Mutating a nanobody against a Crenobacter cavernae protein

The target is the methylated-DNA-[protein]-cysteine S-methyltransferase DNA binding domain-containing protein from Crenobacter cavernae.

Target sequence: MTLPNDFTARLAAQLAAVPEGRVVSYGQLSELAGRPRHARHVGQWLKHLPEASGLPWQRVVASDGTIPERGEGRADWQRMLLEEEGVPFKRDGRVDMTLARWIPEG

Starting nanobody, numbered sequentially along the chain: EVQLVESGGGLVQAGGSLRLFCAASGFTFSDVDTAWLRQAPGKRREWVALIRRGGSTSYADSVKDRFTISRDNAKNTVSLQMNSLKPEDTAIYFCARKAGIGDVLWGQGTQVTVSS

Co-folded model of the target and the binder:
């Protein structure tokens, strides 16, 4: 469990750094946190984030810009938050990753 | 049991006004973020207005300056004042609240029909 705690701390730090109006994919966040190809673990971690964390969970989408439906209108709520931030969307309803993907400096 | 019930929908002429209400049971609106969304036939559900638990509000561009979301903590209700209504505002309006990231609850919706 030591490595998962280290990983989740790095995930939180990287997610907190994603700017308003930008997004990352699950795989990108996994890689930024030092464990490439752990996108499923990122998804599970996000699902269980406490509201009090204040982390911008809405800024994590699929690599193709899809906002996965997780039932009960979560996808609609996430889209609402991204639209409020000015995130551009394609005509088919996916986030425009060409314009919106966060590219961290350094 | 946690529930949201919308009310106040109906038929109104273009240029008119309508006020929607969202009543909560099983939780307090000041503890959650609350939104109004709407869905017209054949269209994707779109957001209309958001009020965060801290009281800040935001609106979709299509309704900005015409619609006002507000919360009455004493009555534990959220409302949507809709002014200068247009036929394109015709939709089922849903109240939704988010208590946590995986904890979103929807009402059943209330129909608003704006005739020309």

Every structure and binding outcome here comes from computation, not from measurement.

Round 1 makes the mutation R52T in the nanobody's CDR2, where the arginine forms a salt bridge with target E84. In this variant, recognition of the target is predicted to be poorer. Threonine finds no lasting contact, probably because it has neither the reach nor the charge to pair with E84. The starting sequence remains the working design.

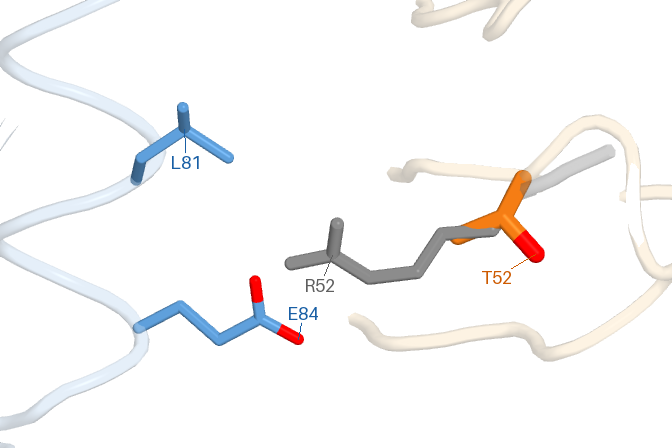
R52T near target L81 and E84, with the old side chain gray, the new one orange and target residues blue. Throughout, dashed lines are the polar contacts of just the one model drawn; only those that persist from model to model count as bonds in the text.

Round 2 tries I101Y in CDR3, where the isoleucine rests against target L49 and W57. The computed call on binding is neutral, so I101 stays. Tyrosine keeps W57 and trades L49 for target L46 and K47, while binder L50 loses target W77. The gains and losses may simply cancel.

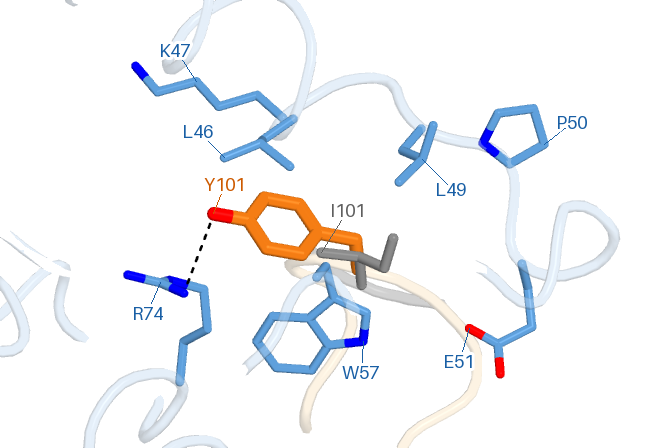
I101Y among target L46, K47, L49 and W57.

Round 3 is D33M in CDR1. The aspartate lies against target W77, close to the like charge of target E51. The mutant should bind more avidly than the working design, by prediction, and is carried forward. Methionine keeps W77 and reaches target L81, so a likely benefit is more hydrophobic contact with less repulsion. Meanwhile binder L50 shifts from W77 to target E84, and binder R53 gives up its salt bridge to E51.

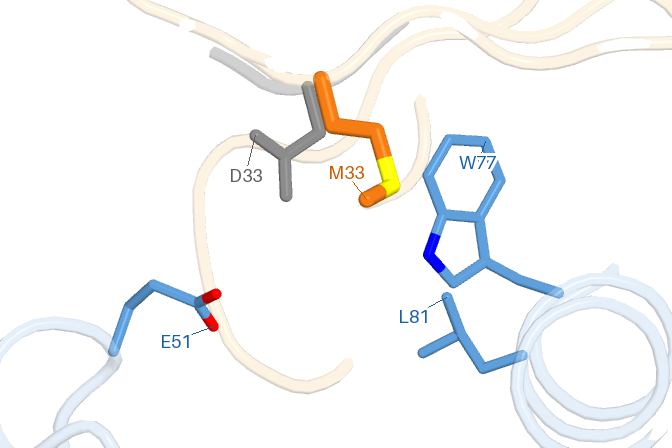
D33M with target E51, W77 and L81.

Round 4 combines R52I, at the arginine paired with target E84, and G100Q, at a CDR3 glycine that grazes target E51. Predicted recognition is far poorer, and both are dropped. The variant cannot be placed reliably on the target, so there are no new contacts to read. Losing the salt bridge plausibly contributes, but the two effects cannot be separated.

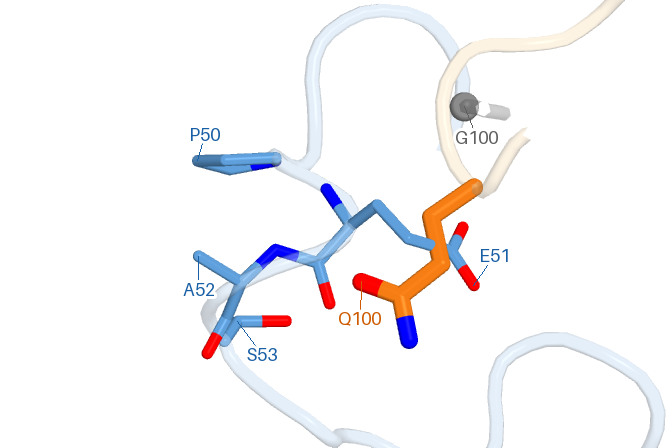
G100Q laid onto the earlier design's pose, near target P50, E51, A52 and S53.

Round 5 tests M33V, replacing the methionine that touches target W77 and L81. The computed effect on binding is strongly unfavorable, and M33 stays. Valine holds W77 but misses L81, and binder L50 loses target E84. Being hydrophobic is apparently not enough here; the side chain also seems to need length.

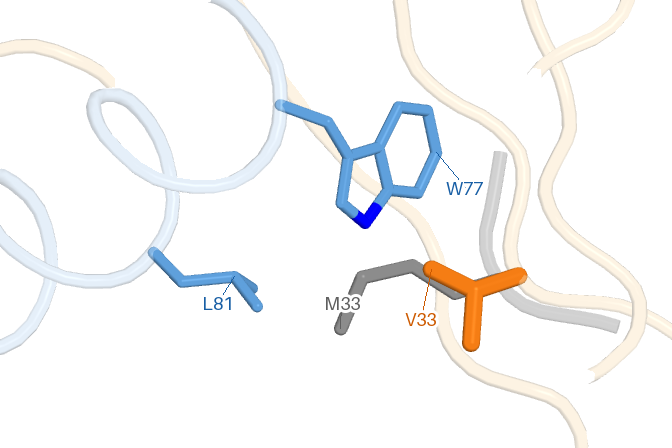
M33V beside target W77 and L81.

Round 6 makes A96M and G102L in CDR3. The alanine sits against target W77, and the glycine only brushes target R74. The double mutant is expected to bind less avidly and is set aside. M96 touches target D76 and W77, L102 touches target K47 and R74, and binder R45 and V104 gain packing too. However, binder W106 loses its hydrogen bond to the target E72 backbone, hinting that bulk at one or both sites disturbs the fit.

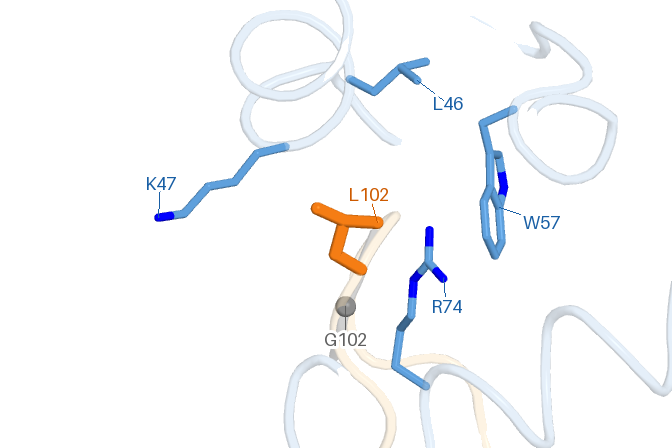
G102L with target L46, K47, W57 and R74.

Round 7 is V104I, at a CDR3 valine that leans on target W77. Recognition is modelled as poorer, so valine stays. Isoleucine keeps W77 and adds target R74, and those contacts do not explain the decline.

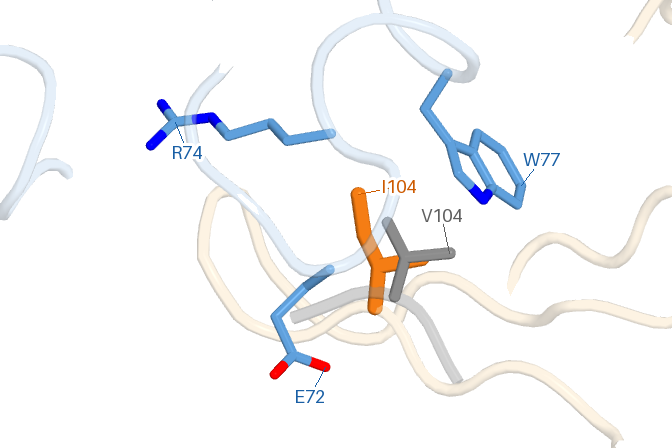
V104I near target E72, R74 and W77.

Round 8 tries A35L in CDR1, where the alanine nestles against target W77 and M80. The predicted call is strongly unfavorable, and A35 is retained. No dependable bound arrangement emerges. The likely reason is that a space suited to a methyl group cannot take leucine.

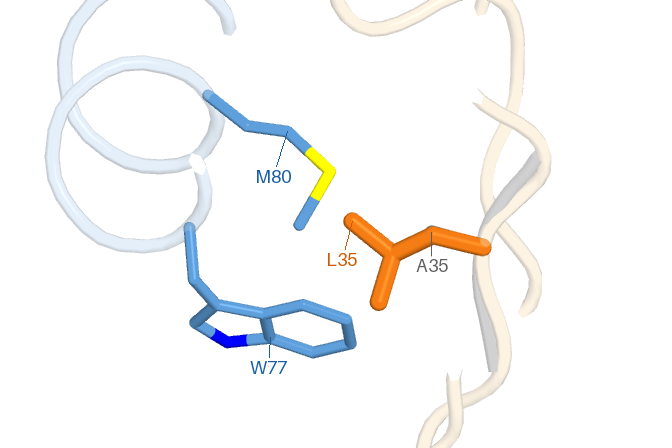
A35L laid onto the earlier design's pose, beside target W77 and M80.

Round 9 makes K98G in CDR3. The lysine has a salt bridge to target E51 and lies along target W57 and W77. The mutant is predicted to bind more avidly and becomes the working design. Glycine only skims W77, and binder I101 loses target L49, so the contacts offer no explanation. Removing a long side chain might ease crowding or let the loop relax, but that is conjecture.

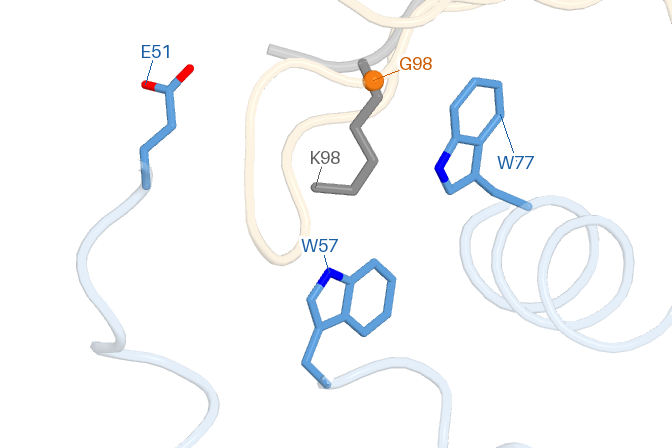
K98G with target E51, W57 and W77.

Round 10 pairs R52N with A99G in CDR3. The arginine bridges to target E84, while the alanine makes marginal contact with target E51. Predicted recognition is poorer, and neither is kept. N52 has no stable partner, and G99 remains marginal. The lost bridge is the likelier cause given round 1, although A99G is not tested alone.

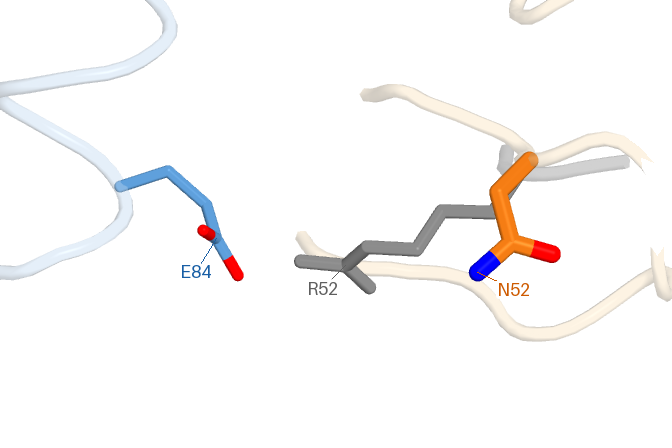
R52N beside target E84.

Round 11 tries R52K at that same partner of target E84. The computed call is neutral, and the working design keeps arginine. Lysine preserves the salt bridge, which supports the idea that this position needs a long, positively charged side chain.

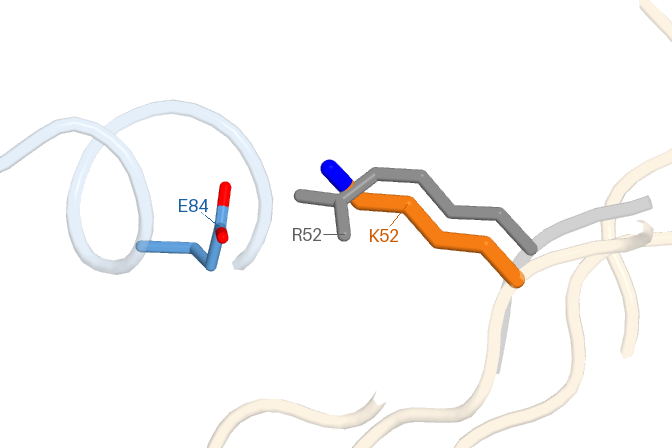
R52K beside target E84.

Round 12 combines R97K and G102S in CDR3, where the old residues only brush target W77 and R74, respectively. The mutant is expected to bind about as the working design does and is not adopted. K97 remains peripheral, S102 hydrogen bonds to the target K47 backbone, and binder A99 settles against target E51. These additions seem to bring little net benefit.

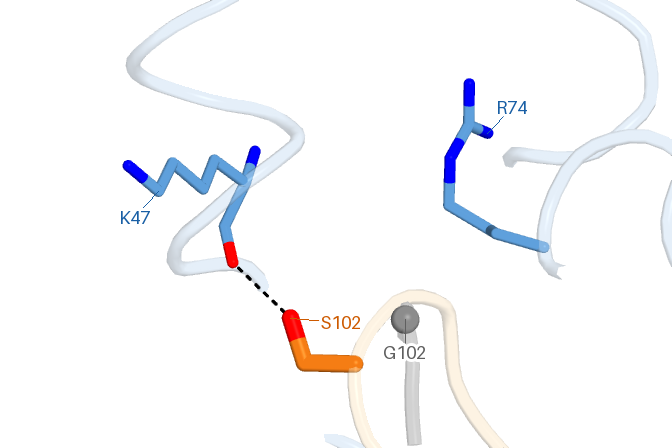
G102S with target K47 and R74.

Round 13 makes S58V in CDR2 together with R97S. S58 both touches and hydrogen bonds to target E84, while R97 grazes target W77. Recognition is predicted to be poorer, and both are discarded. V58 still touches E84 but has no hydroxyl to bond with it, and S97 remains peripheral. The missing hydrogen bond is a plausible cause, though this pair cannot prove it.

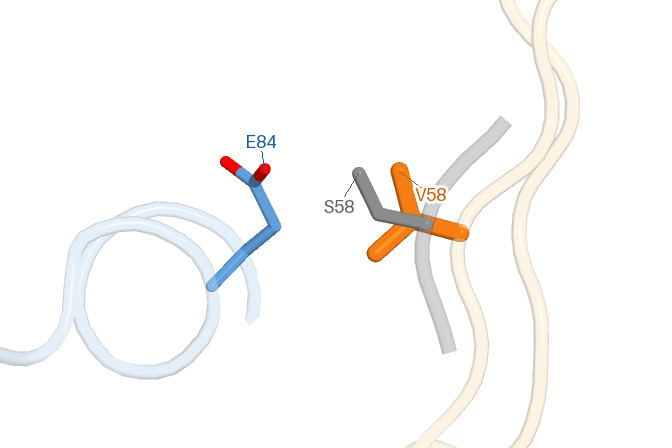
S58V next to target E84.

Round 14 is A99Y, at the alanine that lightly meets target E51. The modelled effect on binding is neutral, so alanine stays. Tyrosine lies against E51, but an aromatic ring probably gains little from a charged neighbor.

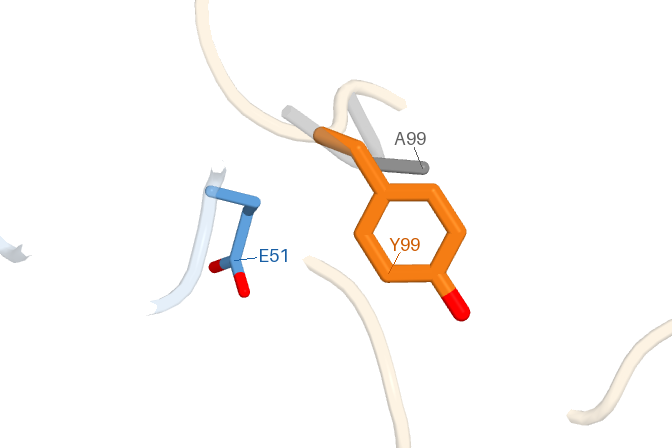
A99Y next to target E51.

Round 15 tests G102D, at the glycine just within reach of target R74. By prediction, the mutant should bind much as the working design does, and glycine is retained. Aspartate forms a salt bridge with R74, whose value may be offset by the cost of taking both charges partly out of water.

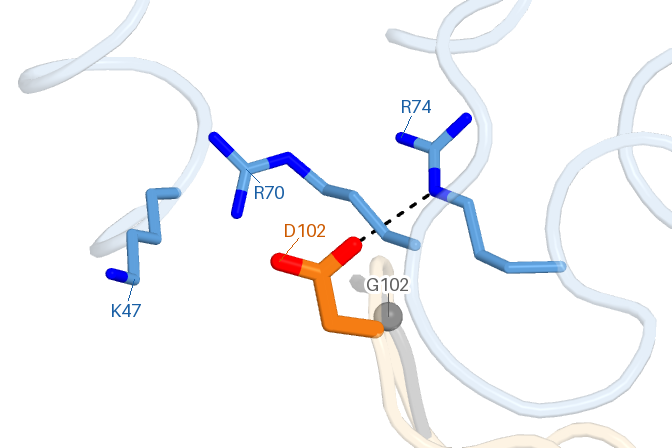
G102D with target K47, R70 and R74.

Round 16 tries R97V, at the arginine that skims target W77. Predicted recognition is intact, and the working design is unchanged. Valine makes the same faint contact. This tolerance suggests that the charge is dispensable, and points toward S58V as the trouble in round 13.

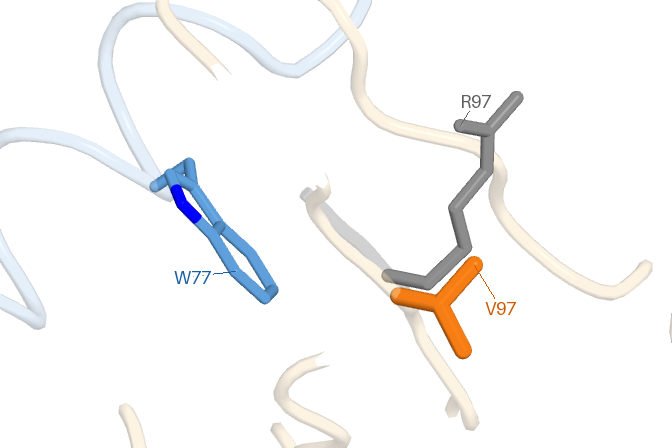
R97V near target W77.

Round 17 combines T34S in CDR1 with I101N. The threonine has no consistent target contact, and the isoleucine now rests on target L46 and W57. The computed call is favorable, and both are carried forward. S34 just grazes target W77. N101 hydrogen bonds to the target L49 backbone and lies against L49, P50 and E51. Nearby, binder A99 meets target E51, and the binder G100 backbone hydrogen bonds to the E51 backbone and to target W57. A better seated CDR3 is the likely explanation, though neither mutation is isolated.

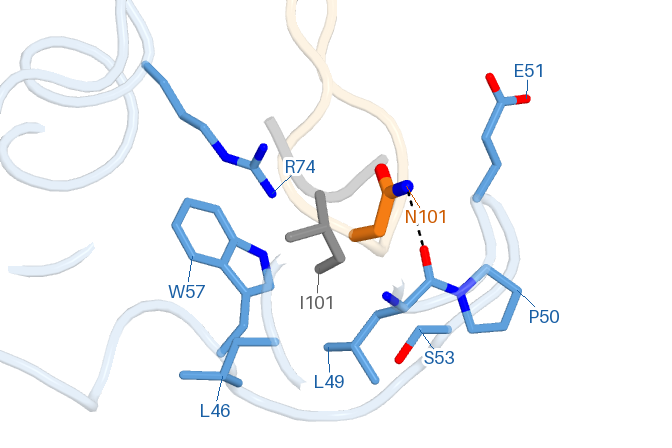
I101N among target L46, L49, P50, E51 and W57.

The best design overall carries D33M, T34S, K98G and I101N. It is predicted to bind far better than the start, with a confidently modelled interface.

Final sequence: EVQLVESGGGLVQAGGSLRLFCAASGFTFSDVMSAWLRQAPGKRREWVALIRRGGSTSYADSVKDRFTISRDNAKNTVSLQMNSLKPEDTAIYFCARGAGNGDVLWGQGTQVTVSS

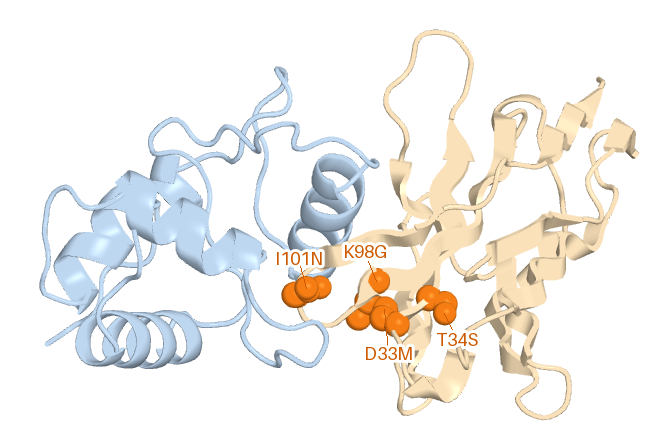
The whole final complex, with the target pale blue, the binder pale orange and side chains that differ from the start as orange spheres.

The predictions favor a binder that fits closely around the target's helical patch of W77, M80 and L81. On the binder, that means a long hydrophobic methionine at 33, a small alanine at 35 and valine at 104, with A96 also against W77. Target E84 calls for arginine or lysine at binder 52 and probably a hydrogen bond donor such as serine at 58. The framework contributes contacts that were never varied: binder R45 pairs with target D76, W47 covers target M80, E83 and E84, and W106 bonds to the target E72 backbone.

Toward the target's L49 to E51 loop and W57, the favored CDR3 has glycine at 98, backbone hydrogen bonds from G100, and asparagine at 101, which was tested only alongside S34. Binder positions 97, 99 and 102 accept some substitutions without gain. The predictions argue against removing the positive charge at 52, shortening 33 to valine, or enlarging 35 or 104, and against assuming that an extra contact or salt bridge makes a better design.